Target, ribonuclease P protein component 4 from a TACK-group archaeon: MRELARERIDILFNMAVKVYPHNKELARRYVFLAFKIAMRARIRIPRRWRWRYCKKCFSPMIPGVNALVRIKPKGESYIVIHCLDCGNIYRIPLKRRDRGR

Starting binder, a 118-residue nanobody (VHH): QVQLVESGGGLVQPGGSLRLSCVDSRSISSDYMGNWYRQAPGKERELVAALLFDGITVYADSVKGRFTISRDNAKNTVYLQMRDLKPEDTAVYYCNLIYDDDDDDDPWGQGTQVTVSS

Computed backbone of the complex, before any changes:
């Protein structure tokens, strides 16, 4: 049951990415539907997609198209994803390791 | 405890190439982010390359265009192909795998030394 929900979520995210250049609103609807499926199945969105959509506007975040992805150059490094559709910024939580201070 | 094994380092002249390997012997699925860090003497460990779940790659500006991260899920291995190596790339290189929103207690491996000198 939950495995089927994960497959449907994966399909919807792939469709959202493919359709985004042609129909942004449809892409957002696919992402939102994937989000609803996850809620109804009581599962988290698979990690491969968890940081690939904007939680504010539900656009798929596509690097080089409507999202900027970069590594910060100093301190504890993390990946930053910037949604260019609505301006919201996300930090992908890298595992915090023991620094051995 | 620590199950990540980095290999492929060595001594190389400027402009040379090396391919680093990271093998995780833990029983894990194919869904993870692969990351490469490096730490030069007296400096903090820095992220140089990341491979996201769907194959999207991200690089630090200092290595962009010279380093390529990849993985082979059949071998549970993450690679860092380094080209056009420079003395400032000299460091111990570490890999790390990120599973979901894990806690901060994943262990580091021993790392592999890369030395670039004429």
């Amino acid at each position: 049951m939950r495995e089927l929900a994960r497959e449907r979520i994966d399909i919807l995210f792939n469709m959202a990415v493919k359709v985004y250049p042609h129909n942004k609103e449809l892409a957002r609807r696919y992402v939102f539907l994937a989000f609803k499926i996850a809620m109804r199945a009581r599962i988290r969105i698979p990690r491969r997609w968890r940081w690939r959509y904007c939680k504010k506007c539900f656009s798929p975040m596509i690097p080089g198209v409507n999202a900027l992805v970069r590594i910060k150059p100093k301190g504890e490094s993390y990946i930053v994803i910037h949604c260019l559709d609505c301006g919201n910024i996300y930090r992908i939580p890298l595992k915090r390791r023991d620094r051995g201070r | 405890q620590v199950q990540l094994v980095e290999s492929g380092g060595g001594l190389v002249q400027p402009g040379g190439s090396l391919r680093l390997s990271c093998v995780d012997s833990r029983s894990i699925s194919s869904d993870y982010m692969g990351n490469w860090y490096r730490q030069a003497p007296g400096k903090e460990r820095e992220l140089v390359a990341a491979l996201l779940f769907d194959g999207i790659t991200v690089y630090a500006d200092s290595v962009k265009g010279r380093f390529t991260i990849s993985r082979d899920n059949a071998k549970n291995t993450v690679y860092l192909q380094m080209r056009d190596l420079k003395p400032e790339d000299t460091a111990v290189y570490y890999c790390n795998l990120i599973y979901d929103d894990d806690d901060d207690d994943d262990p580091w491996g021993q790392g592999t030394q890369v030395t670039v000198s004429s």

The site on the target took in helical residues (Arg47, Arg48, Arg50), strand residues (Val69 to Ile71, Ser77, Ile79, Ile81, Ile92) and loops (Trp51, Arg52, Pro63, Pro93 to Asp98). Numbering is sequential along each chain and follows no antibody scheme.

All structures and binding effects here were calculated, and experiments would be needed to confirm them. Each design was made from, and compared with, the best one so far, called the template. The starting binder was the first template.

## Design 1: F53Y + V58Y

Both swaps were in the binder's CDR2, where Phe53 lay against the target's Arg47 and Arg48, and Val58 against its Val69, Arg70 and Ile71. The design was predicted to bind much more weakly and was dropped. No reliable pose emerged. A tyrosine ring may have crowded the strand at position 58, but the pair could not be separated here.

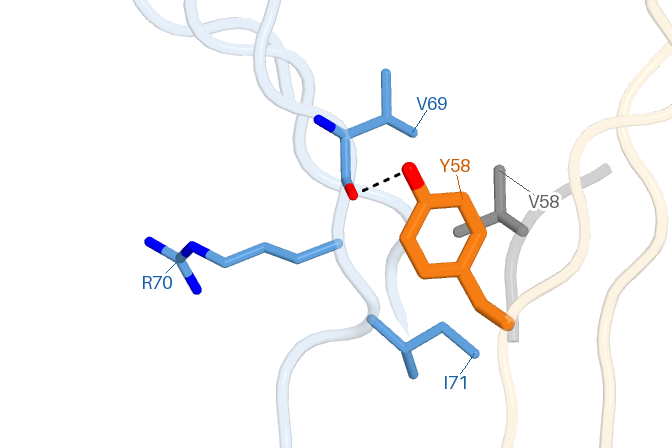
Close-up of V58Y with the target's Val69, Arg70 and Ile71; the old side chain is gray, the new one orange and the target's residues blue. The close-ups each come from a single predicted structure, whose polar contacts are dashed; the description keeps to bonds found in a majority of the models.

## Design 2: D100F

The binder's Asp100, in CDR3, only grazed the target's Arg47. Swapping in phenylalanine was predicted to weaken binding greatly, and the template stood. The complex could not be modelled with confidence. An acid near this arginine may have mattered more than its light contact suggested, or the ring may not have fitted.

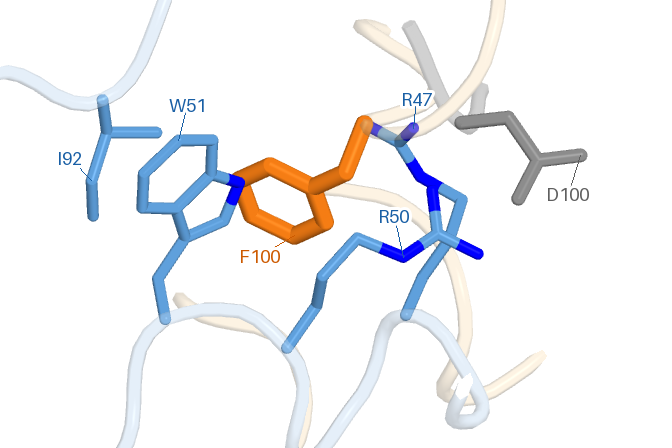
D100F laid onto the earlier design's pose, with the target's Arg47, Arg50, Trp51 and Ile92.

## Design 3: V58F

This swap changed only the binder's Val58, which rested on the target's Val69, Arg70 and Ile71. The result was expected to be a far weaker binder and was set aside. Its placement was uncertain, but the loss suggested that an aromatic ring was too bulky here, which could also account for design 1.

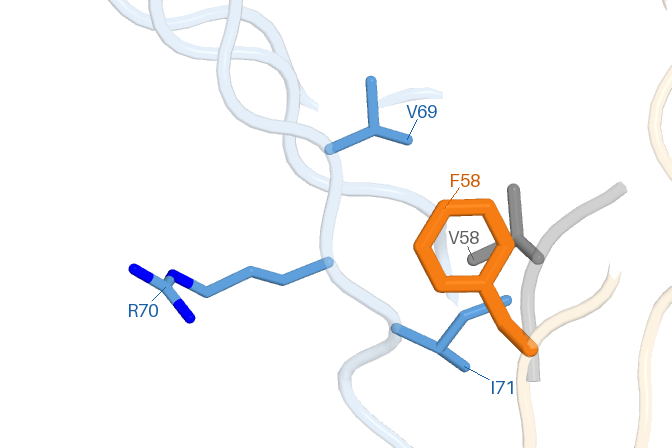
V58F beside the target's Val69, Arg70 and Ile71.

## Design 4: D31N + F53V

In CDR1, the binder's Asp31 formed a salt bridge with the target's Arg48, while Phe53 leaned on that arginine and Arg47. Together the swaps were predicted to weaken binding, so neither was kept. There was no dependable pose, and either the lost charge or the lost ring could have been responsible.

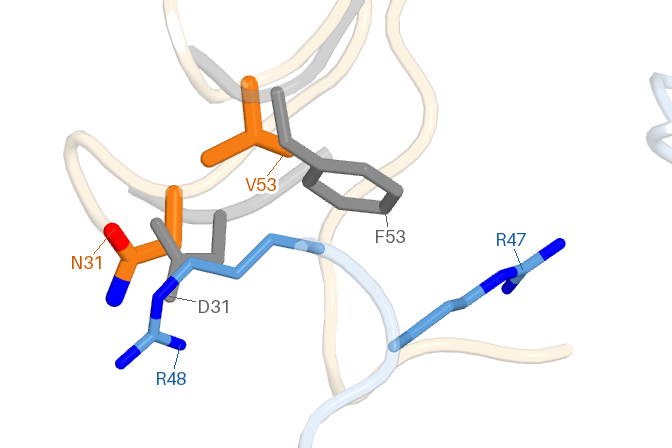
D31N + F53V with the target's Arg47 and Arg48.

## Design 5: D100E + D104E

Two CDR3 acids were lengthened: Asp100, which brushed the target's Arg47, and Asp104, which brushed its Arg97. Predicted binding was about unchanged, and the template stayed. Glu100 met the target's Pro46 and Arg47, hydrogen-bonded to the backbone of Arg47 and Arg48, and formed a salt bridge with Arg48. Glu104 held no lasting contact. The added contacts did not explain the flat result.

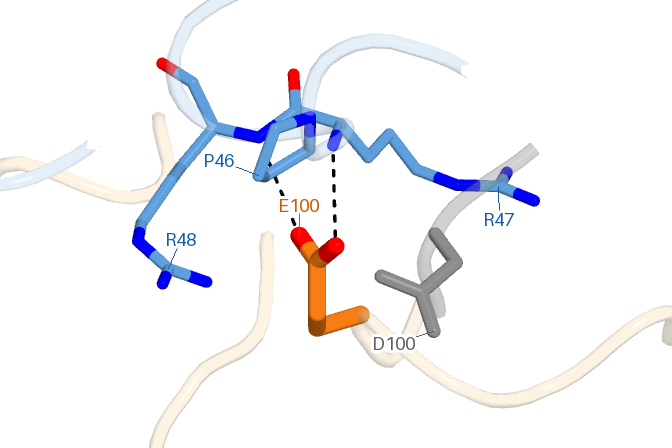
D100E with the target's Pro46, Arg47 and Arg48, the old binder laid onto the new pose.

## Design 6: D54Y

The binder's Asp54, in CDR2, made a salt bridge with the target's Arg52. With tyrosine there, the design was predicted to bind far more weakly and was discarded. No trustworthy pose was found. The swap both removed a charge and added bulk, and either might have hurt.

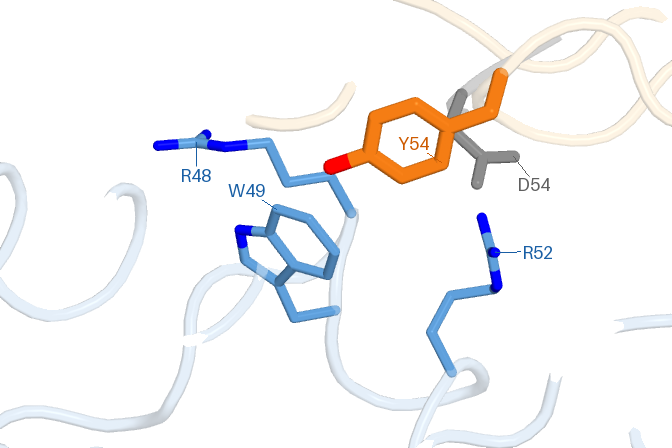
D54Y among the target's Arg48, Trp49 and Arg52.

## Design 7: F53E + D54G

Neighbouring CDR2 residues were swapped: Phe53, which lay on the target's Arg47 and Arg48, and Asp54, which paired with its Arg52. This design was predicted to bind more tightly and became the template.

The pose shifted. Glu53 sat against the target's Arg47, formed salt bridges with Arg47 and Arg50, and hydrogen-bonded to Trp51, while Gly54 bonded to Arg52 through its own backbone. The binder's Asp31, Leu47 and Ile56 gained contacts with the target's Arg47, Ile79 and Arg52, respectively. Glutamate probably suited the basic helix, and glycine may have let the loop settle closer, but the gain belonged to the pair.

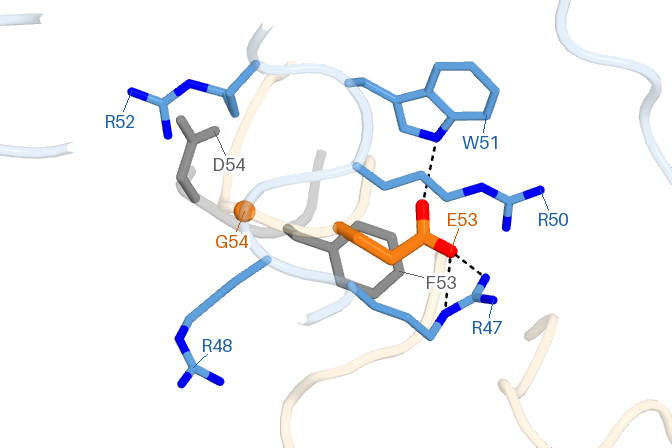
F53E + D54G with the target's Arg47, Arg48, Arg50, Trp51 and Arg52.

## Design 8: I56L

The template's Ile56, in CDR2, nestled among the target's Trp51, Arg52, Pro63 and Val69. Leucine was expected to make a much weaker binder and was not adopted. Of those partners it kept only Pro63, and the binder's Glu53 lost its hydrogen bond to Trp51. Since the two side chains are isomers, shape was the likely cause: isoleucine branches nearer the backbone.

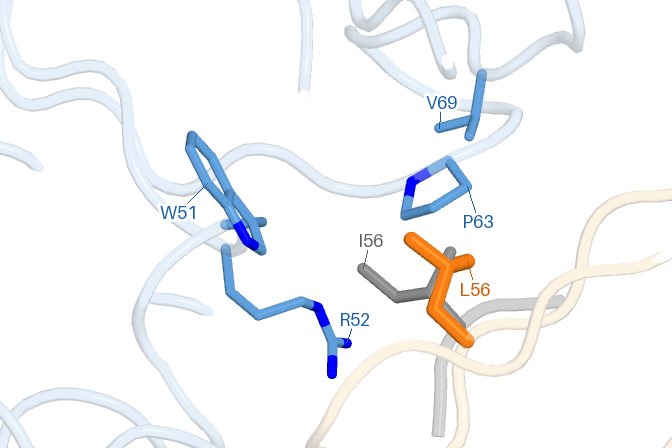
I56L with the target's Trp51, Arg52, Pro63 and Val69.

## Design 9: D101Y

The binder's Asp101, in CDR3, had no stable contact with the target. Replacing it with tyrosine was predicted to strengthen binding, and this design took over as the template, carrying F53E + D54G with it.

Tyr101 lay against the target's Arg50, Trp51, Ile92 and Pro93 and hydrogen-bonded to Trp51. The backbone of the binder's Tyr99 also bonded to the target's Arg47, although Asp100 lost its salt bridge there. A broad ring with a polar tip apparently suited this partly hydrophobic patch.

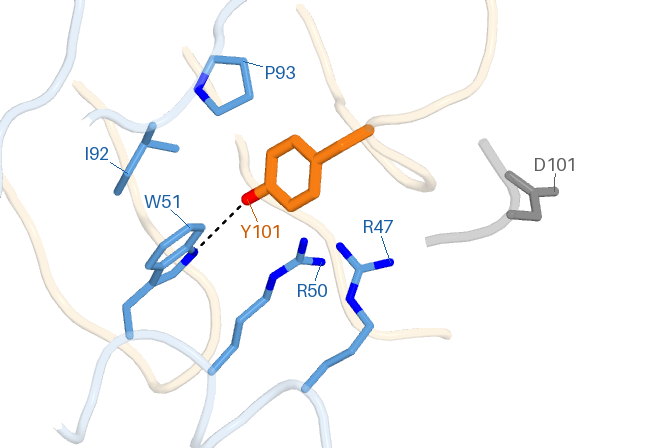
D101Y with the target's Arg47, Arg50, Trp51, Ile92 and Pro93, the old binder laid onto the new pose.

## Design 10: D105T

In CDR3, Asp105 touched the target's Lys95 and hydrogen-bonded to the backbone of its Arg96. Threonine left predicted binding much as it was and was not carried forward. It made no persistent contact, which suggested that the aspartate's interactions with this loop contributed little.

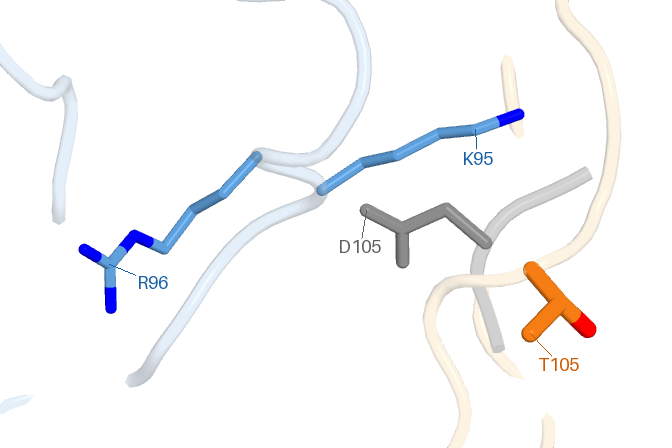
D105T near the target's Lys95 and Arg96.

## Design 11: N96D

The binder's Asn96, at the base of CDR3, rested on the target's Lys95. The aspartate design was expected to bind about as well as the template, which was retained. Asp96 kept the contact and added a salt bridge to Lys95. The cost of stripping water from the two charges may have cancelled their attraction.

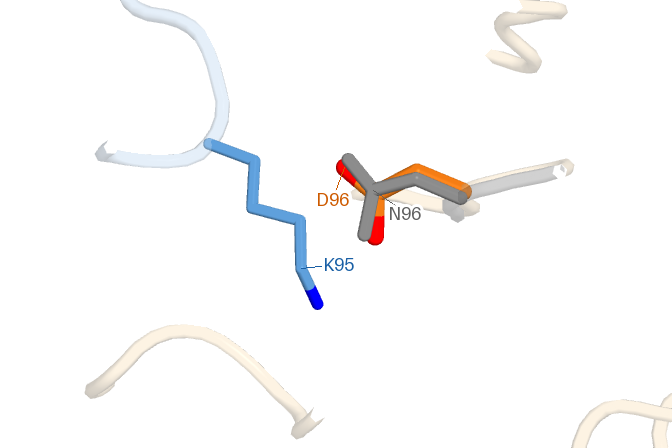
N96D beside the target's Lys95.

## Design 12: Y59L + Y99F

The binder's Tyr59, in CDR2, skimmed the target's Ile71, and Tyr99, in CDR3, bonded through its backbone to the target's Arg47. No real change in binding was predicted, and the template remained. Leu59 and Phe99 preserved both contacts, probably because neither depended on tyrosine's side chain. Elsewhere, the binder's Leu47 gained a backbone hydrogen bond to the target's Ser77, and Tyr101 lost touch with Ile92.

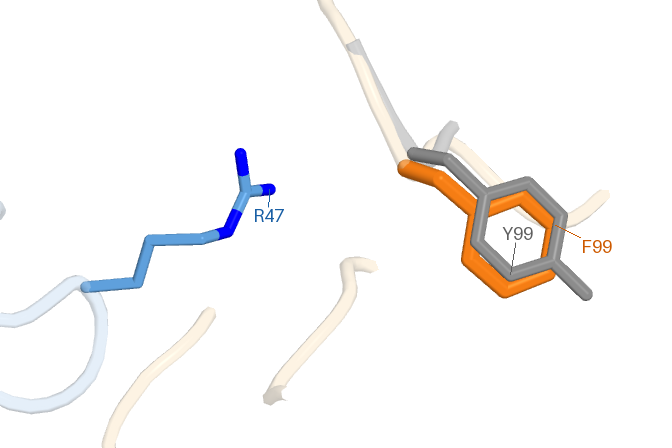
Y99F with the target's Arg47.

## Design 13: G54V

The template's Gly54 made a backbone hydrogen bond to the target's Arg52. A valine here was predicted to weaken binding sharply and was rejected. Val54 touched the target's Arg48 and Arg52 but lacked that bond. Despite new contacts elsewhere, the binder's Leu52, Glu53 and Ile56 all lost interactions with the target's Trp51. As with tyrosine in design 6, a bulky side chain may have kept CDR2 from seating.

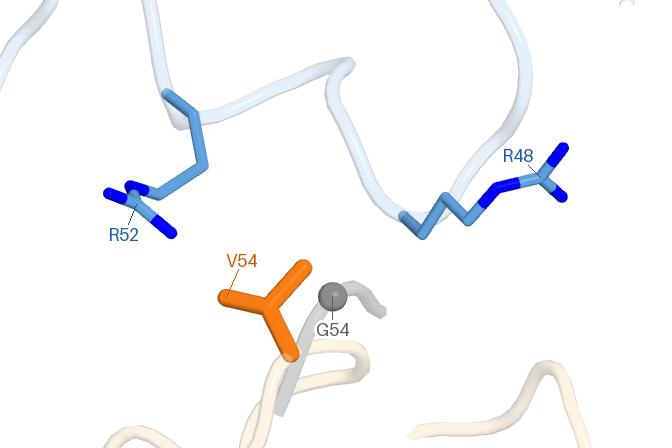
G54V with the target's Arg48 and Arg52.

## Design 14: E53I

The binder's Glu53 lay along the target's Arg47, formed a salt bridge with it and hydrogen-bonded to Trp51. The isoleucine design was predicted to bind much more weakly, so glutamate stayed. Ile53 still touched Arg47 but could make neither polar bond, and the binder's Leu52 and Ile56 came away from Trp51. The carboxylate seemed to anchor its neighbours too.

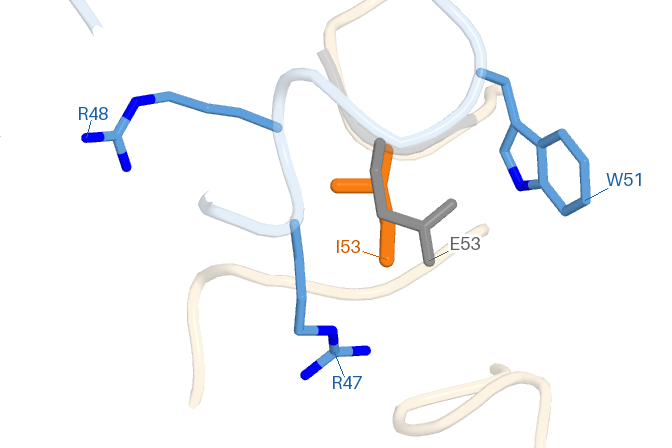
E53I with the target's Arg47, Arg48 and Trp51.

## Design 15: V58Y + D106S

The template's Val58 contacted the target's Val69, Arg70, Ile71 and Ile79, while Asp106, in CDR3, made a backbone hydrogen bond to its Lys95. A far weaker binder was expected from this pair, and it was dropped. Ser106 kept the bond, but Tyr58 missed Ile79, and the binder's Met33 and Ile56 lost the target's Leu94 and Val69, respectively. Given design 3, the ring was the likelier cause, though D106S was never tried alone.

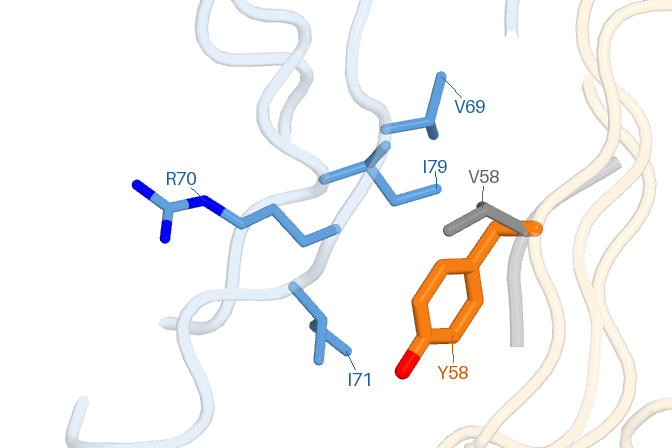
V58Y with the target's Val69, Arg70, Ile71 and Ile79.

## Design 16: I98Y

The binder's Ile98, in CDR3, sat against the target's Leu94. With tyrosine in its place, the design was predicted to bind more weakly and was not kept. Tyr98 touched the target's Lys95 instead, apparently giving up a close fit between two aliphatic side chains.

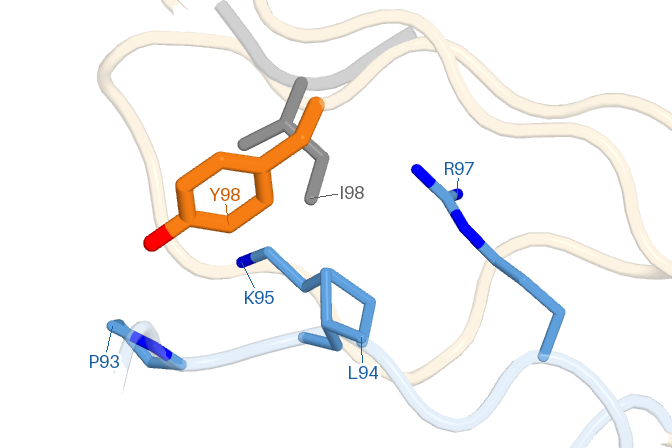
I98Y with the target's Pro93, Leu94, Lys95 and Arg97.

## Design 17: Y101L

The template's Tyr101 covered the target's Arg50, Trp51, Ile92 and Pro93, with a hydrogen bond to Trp51. The swap to leucine was predicted to weaken binding, and tyrosine was retained. Like the original aspartate, Leu101 found no steady partner. Hydrophobicity alone seemed insufficient without the ring's reach or its hydroxyl.

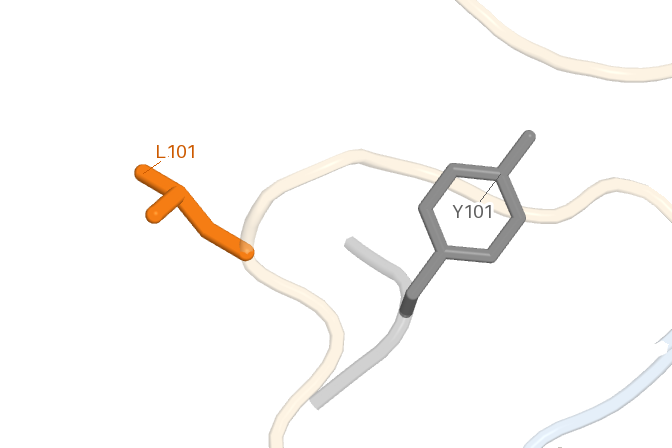
Close-up of Y101L, the old binder laid onto the new pose, with no target residue drawn.

## Design 18: E53F

This swap restored the starting phenylalanine in place of Glu53, which held the target's Arg47 by a salt bridge and Trp51 by a hydrogen bond. The design was expected to be a much weaker binder and was set aside. Phe53 simply leaned on Arg47, and the binder's Met33 and Leu52 lost the target's Leu94 and Trp51, respectively. A new salt bridge from the binder's Asp31 to Arg47 evidently did not compensate. Glutamate therefore seemed to matter even with Gly54 present.

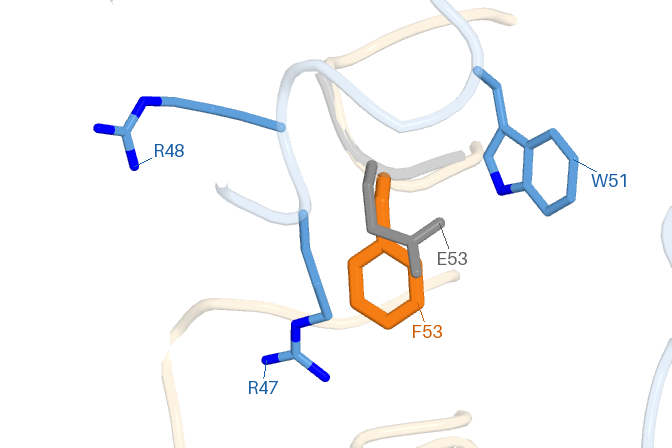
E53F with the target's Arg47, Arg48 and Trp51.

## Design 19: E53F + I56V

Both swaps fell in CDR2, where Glu53 bonded to the target's Arg47 and Trp51, and Ile56 met its Trp51, Arg52, Pro63 and Val69. The pair was predicted to bind far more weakly, leaving the template unchanged. Phe53 touched the target's Arg47 and Arg48 without the polar bonds, and Val56 reached only Pro63. Because E53F alone had already caused a large predicted loss, valine's share was unclear.

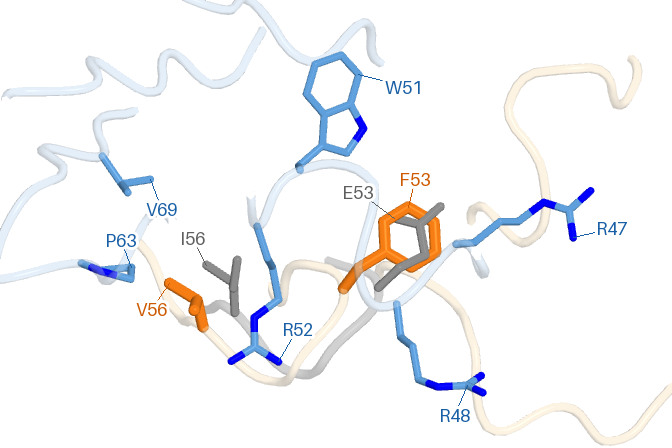
E53F + I56V with the target's Arg47, Arg48, Trp51, Arg52, Pro63 and Val69.

## The best design

Design 9, carrying F53E + D54G + D101Y, was the best overall. It was predicted to bind much more tightly than the starting nanobody, with moderate confidence in the modelled interface.

Its sequence: QVQLVESGGGLVQPGGSLRLSCVDSRSISSDYMGNWYRQAPGKERELVAALLEGGITVYADSVKGRFTISRDNAKNTVYLQMRDLKPEDTAVYYCNLIYDYDDDDDPWGQGTQVTVSS

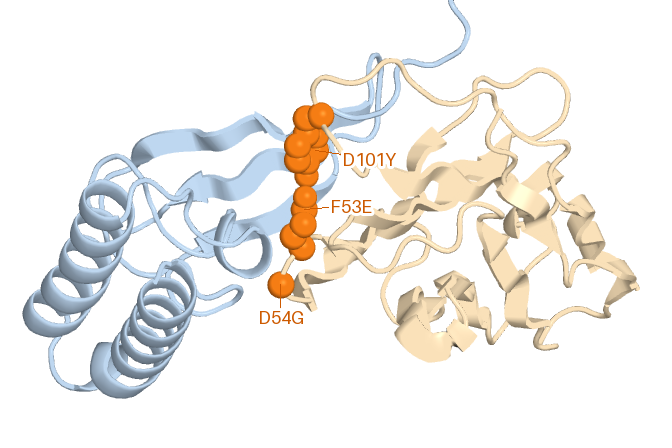
The whole complex, with the target pale blue, the binder pale orange and the side chains that differ from the start as orange spheres.

## What the target wanted

The predictions favored a binder that engaged the target's Trp51 and the surrounding arginines from both CDR2 and CDR3. That meant glutamate at binder position 53, bonding to Arg47 and Trp51; glycine at 54, with its backbone meeting Arg52; and tyrosine at 101, spanning Arg50, Trp51, Ile92 and Pro93.

On the more hydrophobic surfaces, they favored beta-branched aliphatic side chains: isoleucine at binder position 56 between the target's Trp51 and Val69, valine at 58 on the strands, and isoleucine at 98 against Leu94. The binder's Met33, Leu47 and Leu52 added hydrophobic contacts but were never varied.

The swaps to avoid, by these predictions, were hydrophobic residues at binder position 53, bulky ones at 54, leucine at 56 or 101, and aromatic rings at 58, 98 or 100. The changes tried at 59, 96, 99, 104 and 105, and glutamate at 100, made little predicted difference. Even on this basic target, an extra salt bridge did not by itself bring tighter predicted binding.